# A nanobody against a mixed-charge, hydrophobic face of a bacterial VapC toxin

The target is a type II toxin-antitoxin system VapC family toxin from bacteria, one of a family of ribonucleases normally held in check by partner antitoxins. The face considered here poses a mixed chemical problem. Hydrophobic residues (Trp14, Val15, Ile17, Ile70, Leu74) lie among acids (Asp25, Asp29, Asp63, Glu66) and one prominent base, Arg28. A binder must cover the greasy surface while placing its charges opposite the right partners.

Target sequence: MRPMVVDCSVTTGWVLISQSDDYTDAVRDRMATTRAFVPGIWLYEAANVLLQAEKRKIITREDSTEFFQIVKNLPLEIVQKNDGEWSELLLWLAKTHQMTVYDTAYLHLAMDRGYPLATRDKKMASAARLAGVPIFQP

The binder is a nanobody, numbered sequentially along the chain shown.

Starting design: QVQLVESGGGLVQAGDSLRLSCAASGRGIRIYSMGWFRQAPGKERERVASIDLFRGITDYADSVKGRFTISRDNAKRTLYLQMNTLKPEDTAVYYCAANLGFSRLYWGQGTQVTVSS

In the starting model, the first binding loop (CDR1) supplies most of the contacts. The backbones of Gly28 and Arg30 pair with those of target Ile17 and Val15, Arg30 forms a salt bridge with Asp25, Ile29 lies against Val15, Asp63 and Glu66, and Tyr32 hydrogen-bonds to the backbone of Trp14. In CDR2, Arg55 forms a salt bridge with Asp29. In CDR3, Leu100 touches Ile70, Phe102 covers Trp14 and Leu74, and Tyr106 hydrogen-bonds to Glu66. Every structure and every binding outcome described here is computed by a model; none is measured.

## Isoleucine 29 to arginine with arginine 55 to tyrosine

The predicted binding outcome for isoleucine 29 to arginine in CDR1 together with arginine 55 to tyrosine in CDR2, with the starting design as the point of comparison, is a loss. Ile29 rests on target Val15, Asp63 and Glu66, and Arg55 pairs with Asp29. The model finds no dependable placement for the mutant, so its new contacts cannot be read. Tyrosine cannot replace the positive charge facing Asp29, which may contribute, but the two mutations are not separated. The starting design remains the best design so far.

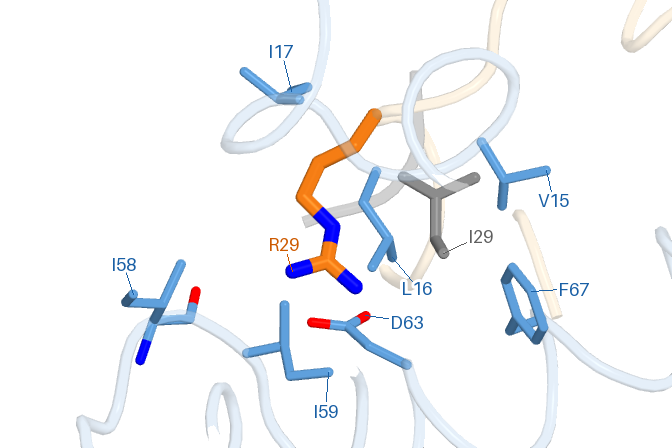
Isoleucine 29 to arginine, laid onto the earlier pose near target Val15, Ile17, Ile59 and Asp63, with the old side chain gray, the new one orange and the target's residues blue. Each close-up shows one of several predicted models, with close polar atoms joined by dashes; only those that persist from model to model count as bonds in the text.

## Glycine 28 to leucine

For glycine 28 to leucine in CDR1, the model expects binding to fall. Gly28 works through its backbone, which pairs with that of target Ile17 and also hydrogen-bonds to Asp63. The leucine mutant has no reliable modelled pose. A plausible reason is size: glycine has no side chain, and leucine adds bulk where the two chains run close. The starting design is kept.

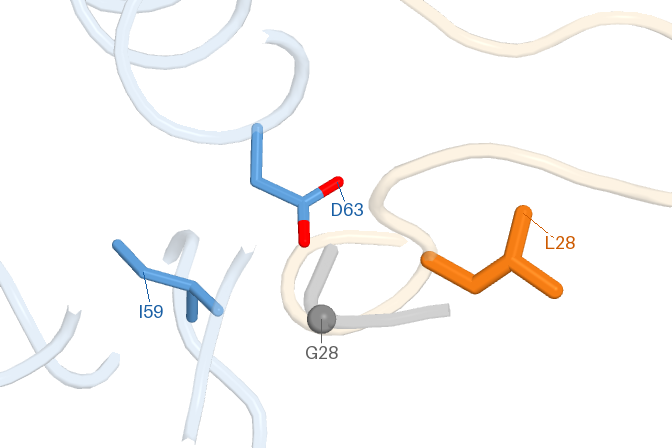
Glycine 28 to leucine, laid onto the earlier pose beside target Ile59 and Asp63.

## Arginine 27 to methionine with phenylalanine 54 to tryptophan

With arginine 27 to methionine in CDR1 and phenylalanine 54 to tryptophan in CDR2 introduced, the predicted affinity of the binder for the target rises. Neither residue changes its own contacts much. Residue 27 grazes Ile17 and Asp63 before and after, while residue 54 moves from the edges of Asp22 and Asp25 to those of Asp25 and Asp29. Larger changes appear in CDR3: Leu100 trades Ile70 for Glu66, Gly101 loses a backbone hydrogen bond to Arg28, and Phe102 gains contact with Asn73. These contacts do not clearly explain the gain, nor do they show which mutation matters. Both are carried forward in the new best design so far.

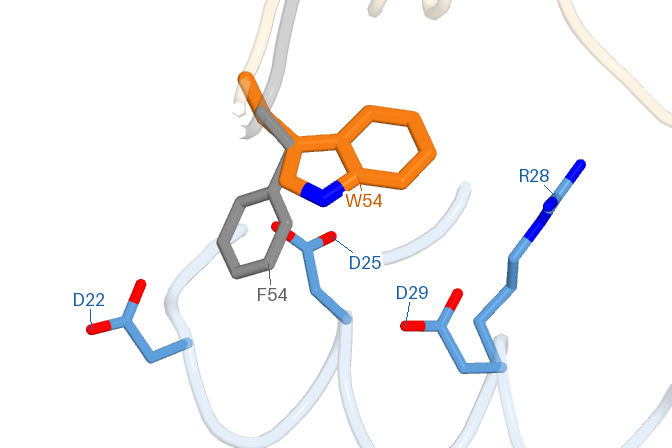
Phenylalanine 54 to tryptophan, with target Asp22, Asp25, Arg28 and Asp29.

## Isoleucine 29 to phenylalanine

Taken on its own, isoleucine 29 to phenylalanine appears, in the model's prediction, to disfavor binding strongly. In the best design so far, Ile29 lies against target Val15, Asp63 and Glu66. With phenylalanine the model no longer commits to a binding pose. The aromatic ring is larger than isoleucine's side chain and may be too big for this site. Isoleucine stays.

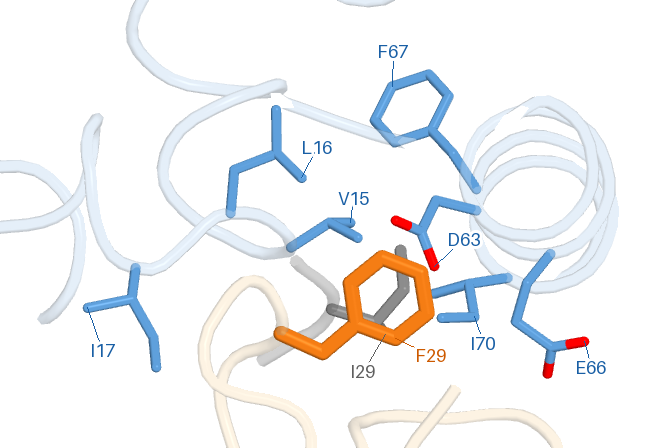
Isoleucine 29 to phenylalanine, with target Val15, Ile17, Asp63, Glu66 and Ile70.

## Leucine 100 to methionine

Leucine 100 to methionine, when placed in the best design so far, is predicted to shift binding unfavorably, and by a large margin. Leu100, in CDR3, sits against target Glu66. The mutant has no trustworthy pose, and since both side chains are hydrophobic and similar in size, the contacts offer no explanation. Leucine is retained.

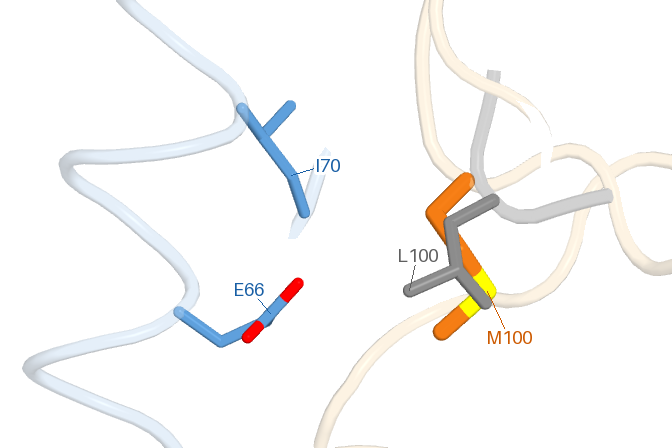
Leucine 100 to methionine, with target Glu66 and Ile70.

## Methionine 27 to arginine with arginine 30 to serine

The predicted binding outcome for methionine 27 to arginine together with arginine 30 to serine, both in CDR1, with the best design so far as the point of comparison, is a heavy loss. Met27 only brushes target Ile17 and Asp63. Arg30 does far more: its backbone pairs with that of Val15, and it also contacts Val15, hydrogen-bonds to Ser20 and forms a salt bridge with Asp25. Serine is short and uncharged, so it cannot keep that salt bridge, a likely part of the loss. The mutant's pose is uncertain, and the share due to residue 27 is unknown. Neither mutation is kept.

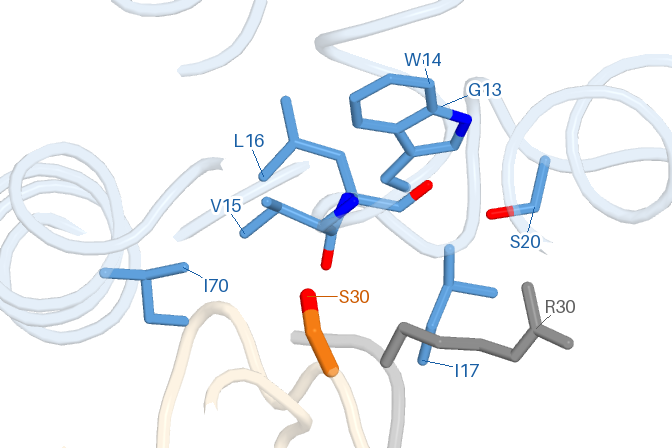
Arginine 30 to serine, laid onto the earlier pose among target Trp14, Val15, Ile17 and Ser20.

## Asparagine 99 to glycine with leucine 100 to methionine

For asparagine 99 to glycine together with leucine 100 to methionine, neighbors in CDR3, the model expects binding to rise. Residue 99 has no steady target contact before or after. Residue 100 changes greatly: where Leu100 met only Glu66, Met100 reaches Val15, Asp63, Glu66, Phe67 and Ile70. The whole pose shifts, so that Ile29 gives up Val15 and Glu66 for Ile59, and Trp54 now covers Arg28. Methionine alone is predicted to do badly in this same background, so glycine 99 makes the difference when methionine is present. Removing the asparagine side chain may give the loop room to settle. Both mutations enter the best design so far.

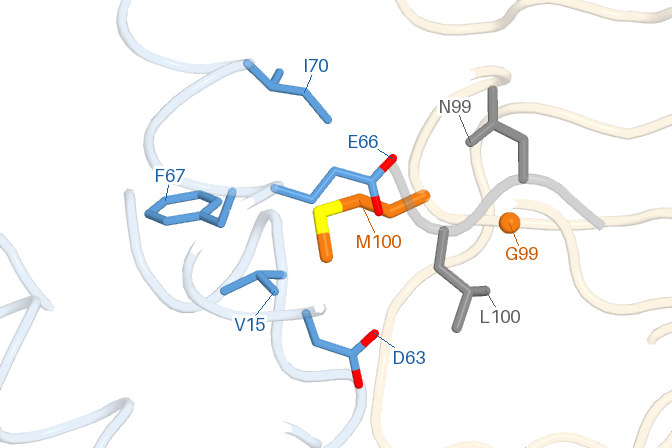
Asparagine 99 to glycine and leucine 100 to methionine, with the old binder laid onto the new pose near target Val15, Asp63, Glu66, Phe67 and Ile70.

## Arginine 30 to lysine

With arginine 30 to lysine introduced in CDR1, the predicted affinity of the binder for the target rises. Lysine keeps every favorable contact of the arginine: the backbone pairing with target Val15, the hydrogen bond to Ser20, the salt bridge with Asp25, and the packing against Trp14, Val15, Ile17 and Ser20. The one modelled difference is that Arg30 lies near the target's like-charged Arg28 and Lys30 does not. Less repulsion could help, though this is slim evidence. Lysine 30 joins the best design so far.

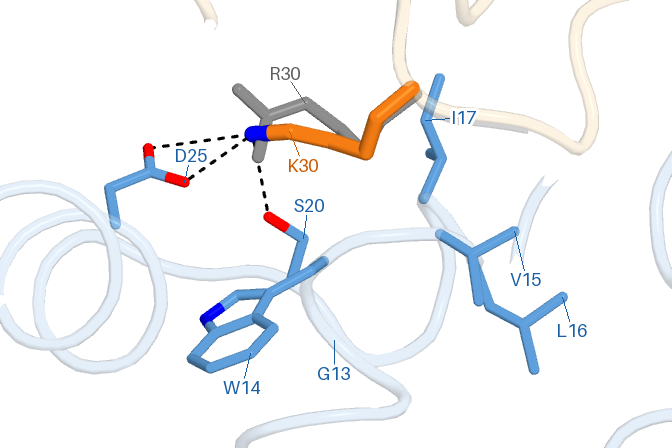
Arginine 30 to lysine, with target Trp14, Val15, Ile17, Ser20 and Asp25.

## Tryptophan 54 to arginine

Taken on its own, tryptophan 54 to arginine appears, by prediction, to disfavor binding. In CDR2, Trp54 spreads over target Arg28, Ile70 and Leu74. Arg54 turns instead to Asp29 and forms a salt bridge. Around it, Tyr32 exchanges its hydrogen bond to the backbone of Trp14 for one to Asp25, and Lys30 loses contact with Trp14 and Ile17. The new salt bridge probably does not repay the lost hydrophobic cover. Tryptophan stays.

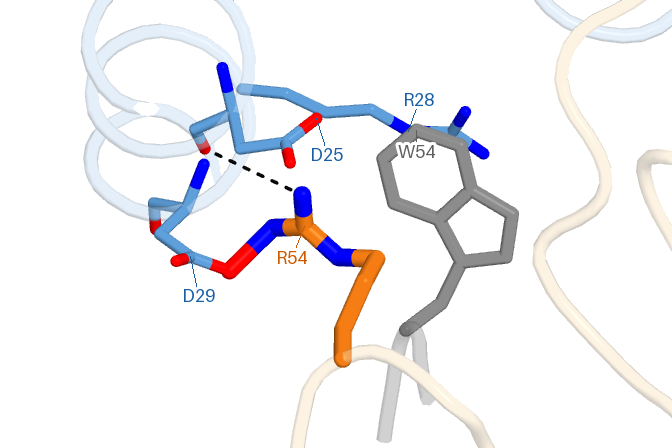
Tryptophan 54 to arginine, with the old binder laid onto the new pose near target Asp25, Arg28 and Asp29.

## Isoleucine 29 to serine with tryptophan 54 to threonine

Isoleucine 29 to serine and tryptophan 54 to threonine, when placed together in the best design so far, are predicted to shift binding unfavorably, and strongly so. Ile29 lies on target Ile59 and Asp63; Ser29 merely skims these and their neighbors. Trp54 covers Arg28, Ile70 and Leu74, whereas Thr54 brushes only Arg28 and Asp29. Both replacements are smaller and more polar, which probably costs hydrophobic contact, though the pair does not reveal each one's share. Neither is adopted.

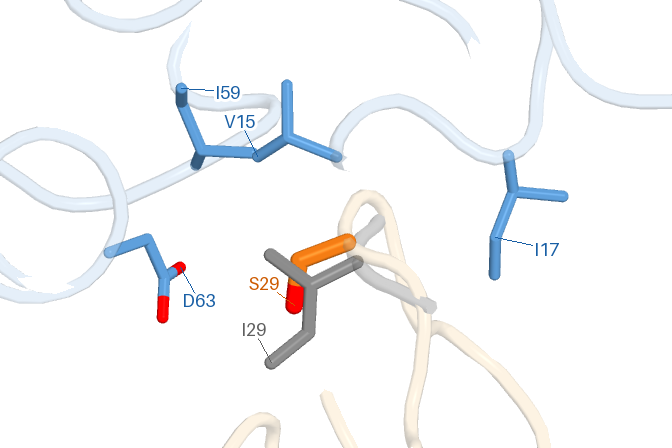
Isoleucine 29 to serine, with target Val15, Ile17, Ile59 and Asp63.

## Lysine 30 to arginine with leucine 53 to glycine

The predicted binding outcome for lysine 30 to arginine in CDR1 together with leucine 53 to glycine in CDR2, with the best design so far as the point of comparison, is a wash. Arg30 keeps all of the lysine's favorable contacts but again lies near target Arg28. Leu53 has no steady contact, while the backbone of Gly53 hydrogen-bonds to Arg28. A small cost and a small benefit may cancel, but the pair cannot show this. The best design so far is unchanged.

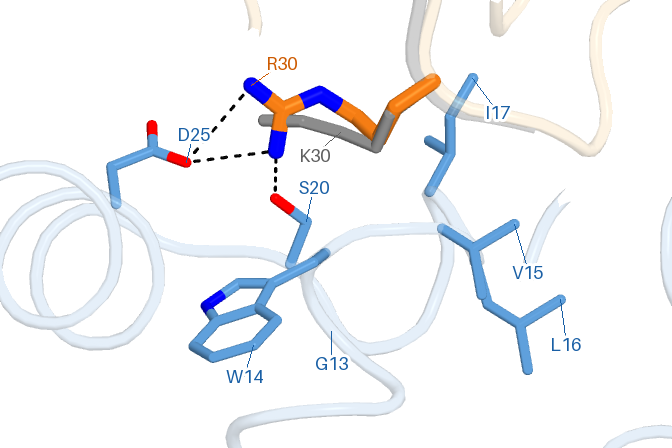
Lysine 30 to arginine, with target Trp14, Val15, Ile17, Ser20 and Asp25.

## Tryptophan 54 to phenylalanine

For tryptophan 54 to phenylalanine, the model expects binding to fall. Phe54 still lies on target Arg28 and Ile70 but no longer reaches Leu74. Tyr32 gains a hydrogen bond to Arg28, evidently without making up the difference. The smaller aromatic ring probably covers too little of the hydrophobic surface. Tryptophan is kept.

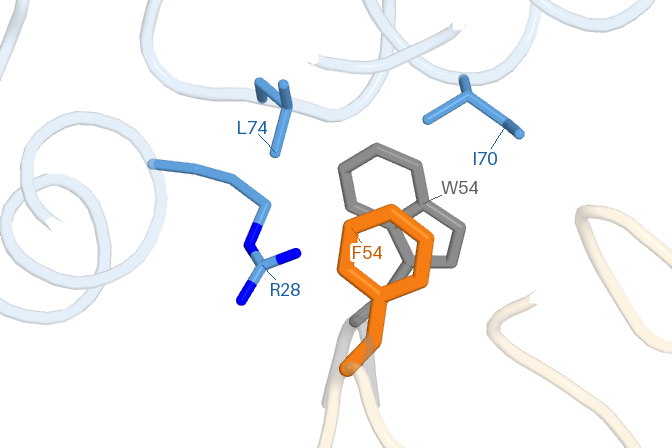
Tryptophan 54 to phenylalanine, with target Arg28, Ile70 and Leu74.

## Lysine 30 to glycine with tyrosine 32 to tryptophan

With lysine 30 to glycine and tyrosine 32 to tryptophan introduced in CDR1, the predicted affinity of the binder for the target falls sharply. Lys30 holds target Asp25 and Ser20, while Tyr32 sits on Trp14 and hydrogen-bonds to its backbone. The mutant has no pose the model supports with confidence. Glycine lacks any side chain to form the salt bridge with Asp25, a probable contributor, but the effect of Trp32 cannot be isolated. Both original residues remain.

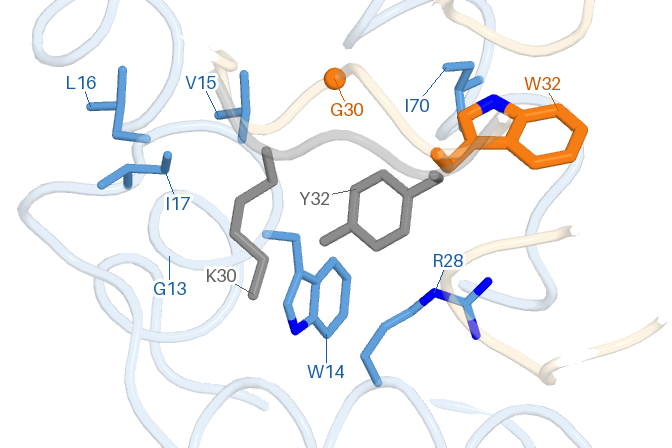
Lysine 30 to glycine and tyrosine 32 to tryptophan, laid onto the earlier pose among target Trp14, Val15, Ile17 and Arg28.

## Lysine 30 to arginine with methionine 100 to leucine

Taken as a pair, lysine 30 to arginine and methionine 100 to leucine appear, in the model's estimate, to be binding-neutral. Arg30 reproduces the lysine's contacts. Leu100 keeps target Val15, Glu66, Phe67 and Ile70 but loses Asp63, which Tyr106 now touches. A backbone hydrogen bond to Glu66 passes from Gly101 to Ser103. The similar size and hydrophobic character of leucine and methionine may explain the tolerance here, where residue 99 is glycine. The best design so far still carries Lys30 and Met100.

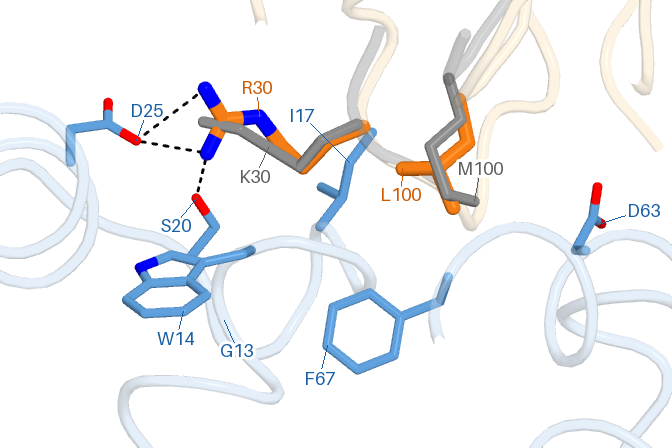
Lysine 30 to arginine and methionine 100 to leucine, with target Trp14, Ser20, Asp25, Asp63 and Phe67.

## Methionine 27 to isoleucine with serine 103 to lysine

Methionine 27 to isoleucine in CDR1 and serine 103 to lysine in CDR3, when placed together in the best design so far, are predicted to shift binding unfavorably. Ile27 touches the edge of target Ile17 just as Met27 does. Lys103 stays at the fringe of Glu66 and adds a slight touch on Gln69. Contacts this similar do not explain the loss or assign it to either mutation. Both are dropped.

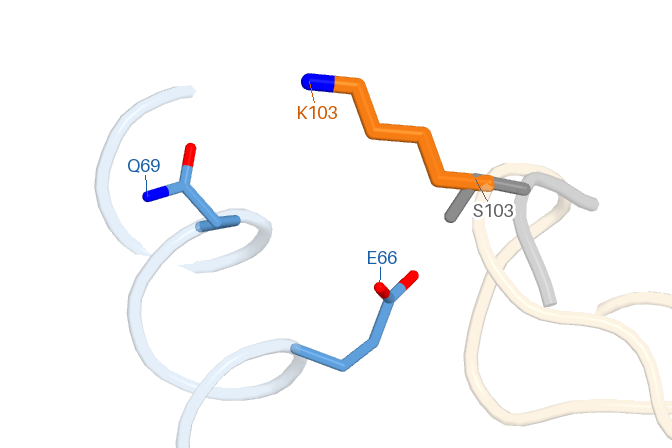
Serine 103 to lysine, with target Glu66 and Gln69.

## Isoleucine 29 to leucine with leucine 53 to phenylalanine

The predicted binding outcome for isoleucine 29 to leucine in CDR1 together with leucine 53 to phenylalanine in CDR2, with the best design so far as the point of comparison, is a large loss. Leu29 keeps the same neighbors as Ile29, target Ile59 and Asp63, and Phe53 adds only a light touch on Arg28. Nothing in these contacts accounts for so large a drop, and the pair leaves its source open. Ile29 and Leu53 are retained.

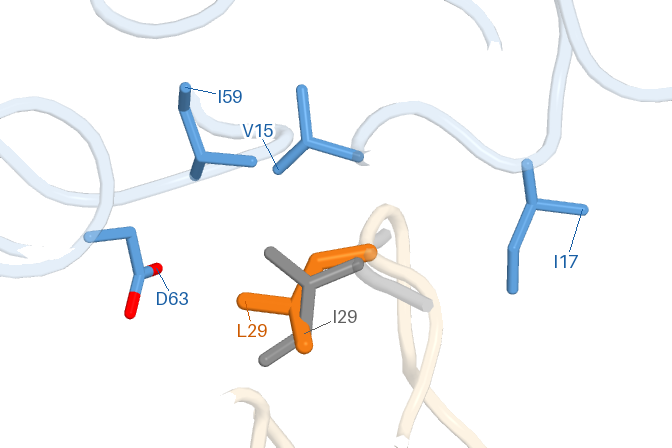
Isoleucine 29 to leucine, with target Val15, Ile17, Ile59 and Asp63.

## Tyrosine 32 to histidine

For tyrosine 32 to histidine in CDR1, the model expects binding to rise. His32 keeps the hydrogen bond to the backbone of target Trp14 and the packing on its ring, then adds both packing and a hydrogen bond to Arg28. Nearby, Leu53 now packs on Arg28 and Trp54 on Trp14. In exchange, Lys30 loses Ile17, Met100 loses Val15, and the binder's Arg72 comes close to the like-charged Arg28. The smaller polar ring probably suits the space beside Arg28 better. The mutation is carried forward.

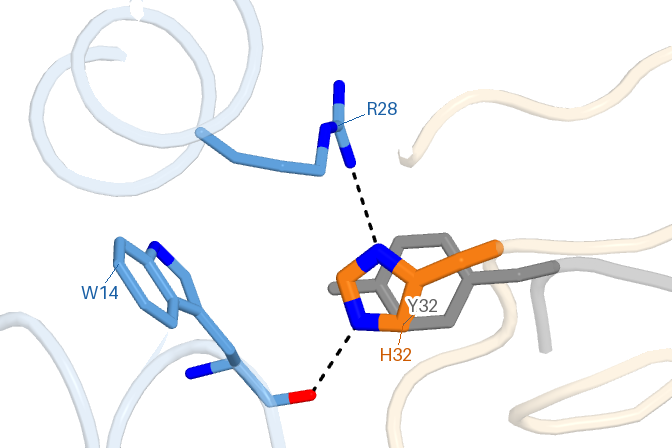
Tyrosine 32 to histidine, with target Trp14 and Arg28.

## The best design overall

The design carrying histidine 32 is the best of all. It differs from the start by Met27, Lys30, His32, Trp54, Gly99 and Met100, and its predicted binding is far better.

Best design: QVQLVESGGGLVQAGDSLRLSCAASGMGIKIHSMGWFRQAPGKERERVASIDLWRGITDYADSVKGRFTISRDNAKRTLYLQMNTLKPEDTAVYYCAAGMGFSRLYWGQGTQVTVSS

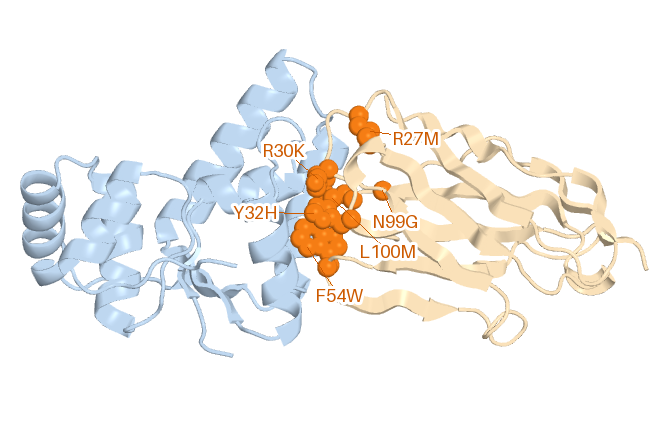
The whole complex, with the target pale blue, the binder pale orange and the side chains that differ from the start shown as orange spheres.

## What this target wants from a binder

The predictions favor a CDR1 that lies close along the target, with its backbone paired to Ile17 and Val15. Position 28 is best left as glycine. Position 29 calls for isoleucine, resting on Ile59 and Asp63: phenylalanine fails alone, and arginine, serine and leucine each fail alongside a second mutation. Position 30 needs a positive charge for Asp25. Lysine is preferred over arginine in the direct comparison, yet arginine is tolerated in two later pairs; serine and glycine appear only in losing pairs. Position 32 favors histidine, which serves both Trp14 and Arg28.

In CDR2, position 54 wants the broad, hydrophobic tryptophan over Arg28, Ile70 and Leu74. Phenylalanine and arginine are each predicted to be weaker there, so a new salt bridge is a poor trade for that cover. In CDR3, position 100 wants a flexible hydrophobic side chain against Phe67 and Ile70, and methionine depends on glycine at 99. Arg104, never varied, forms modelled salt bridges with Asp63 and Glu66 and is worth keeping.

The predictions advise against bulk at position 28, loss of charge at position 30, and small polar side chains at 29 and 54, though the evidence on the last two comes from a single pair. The roles of positions 27, 53 and 103 remain unresolved, because each was changed only in company.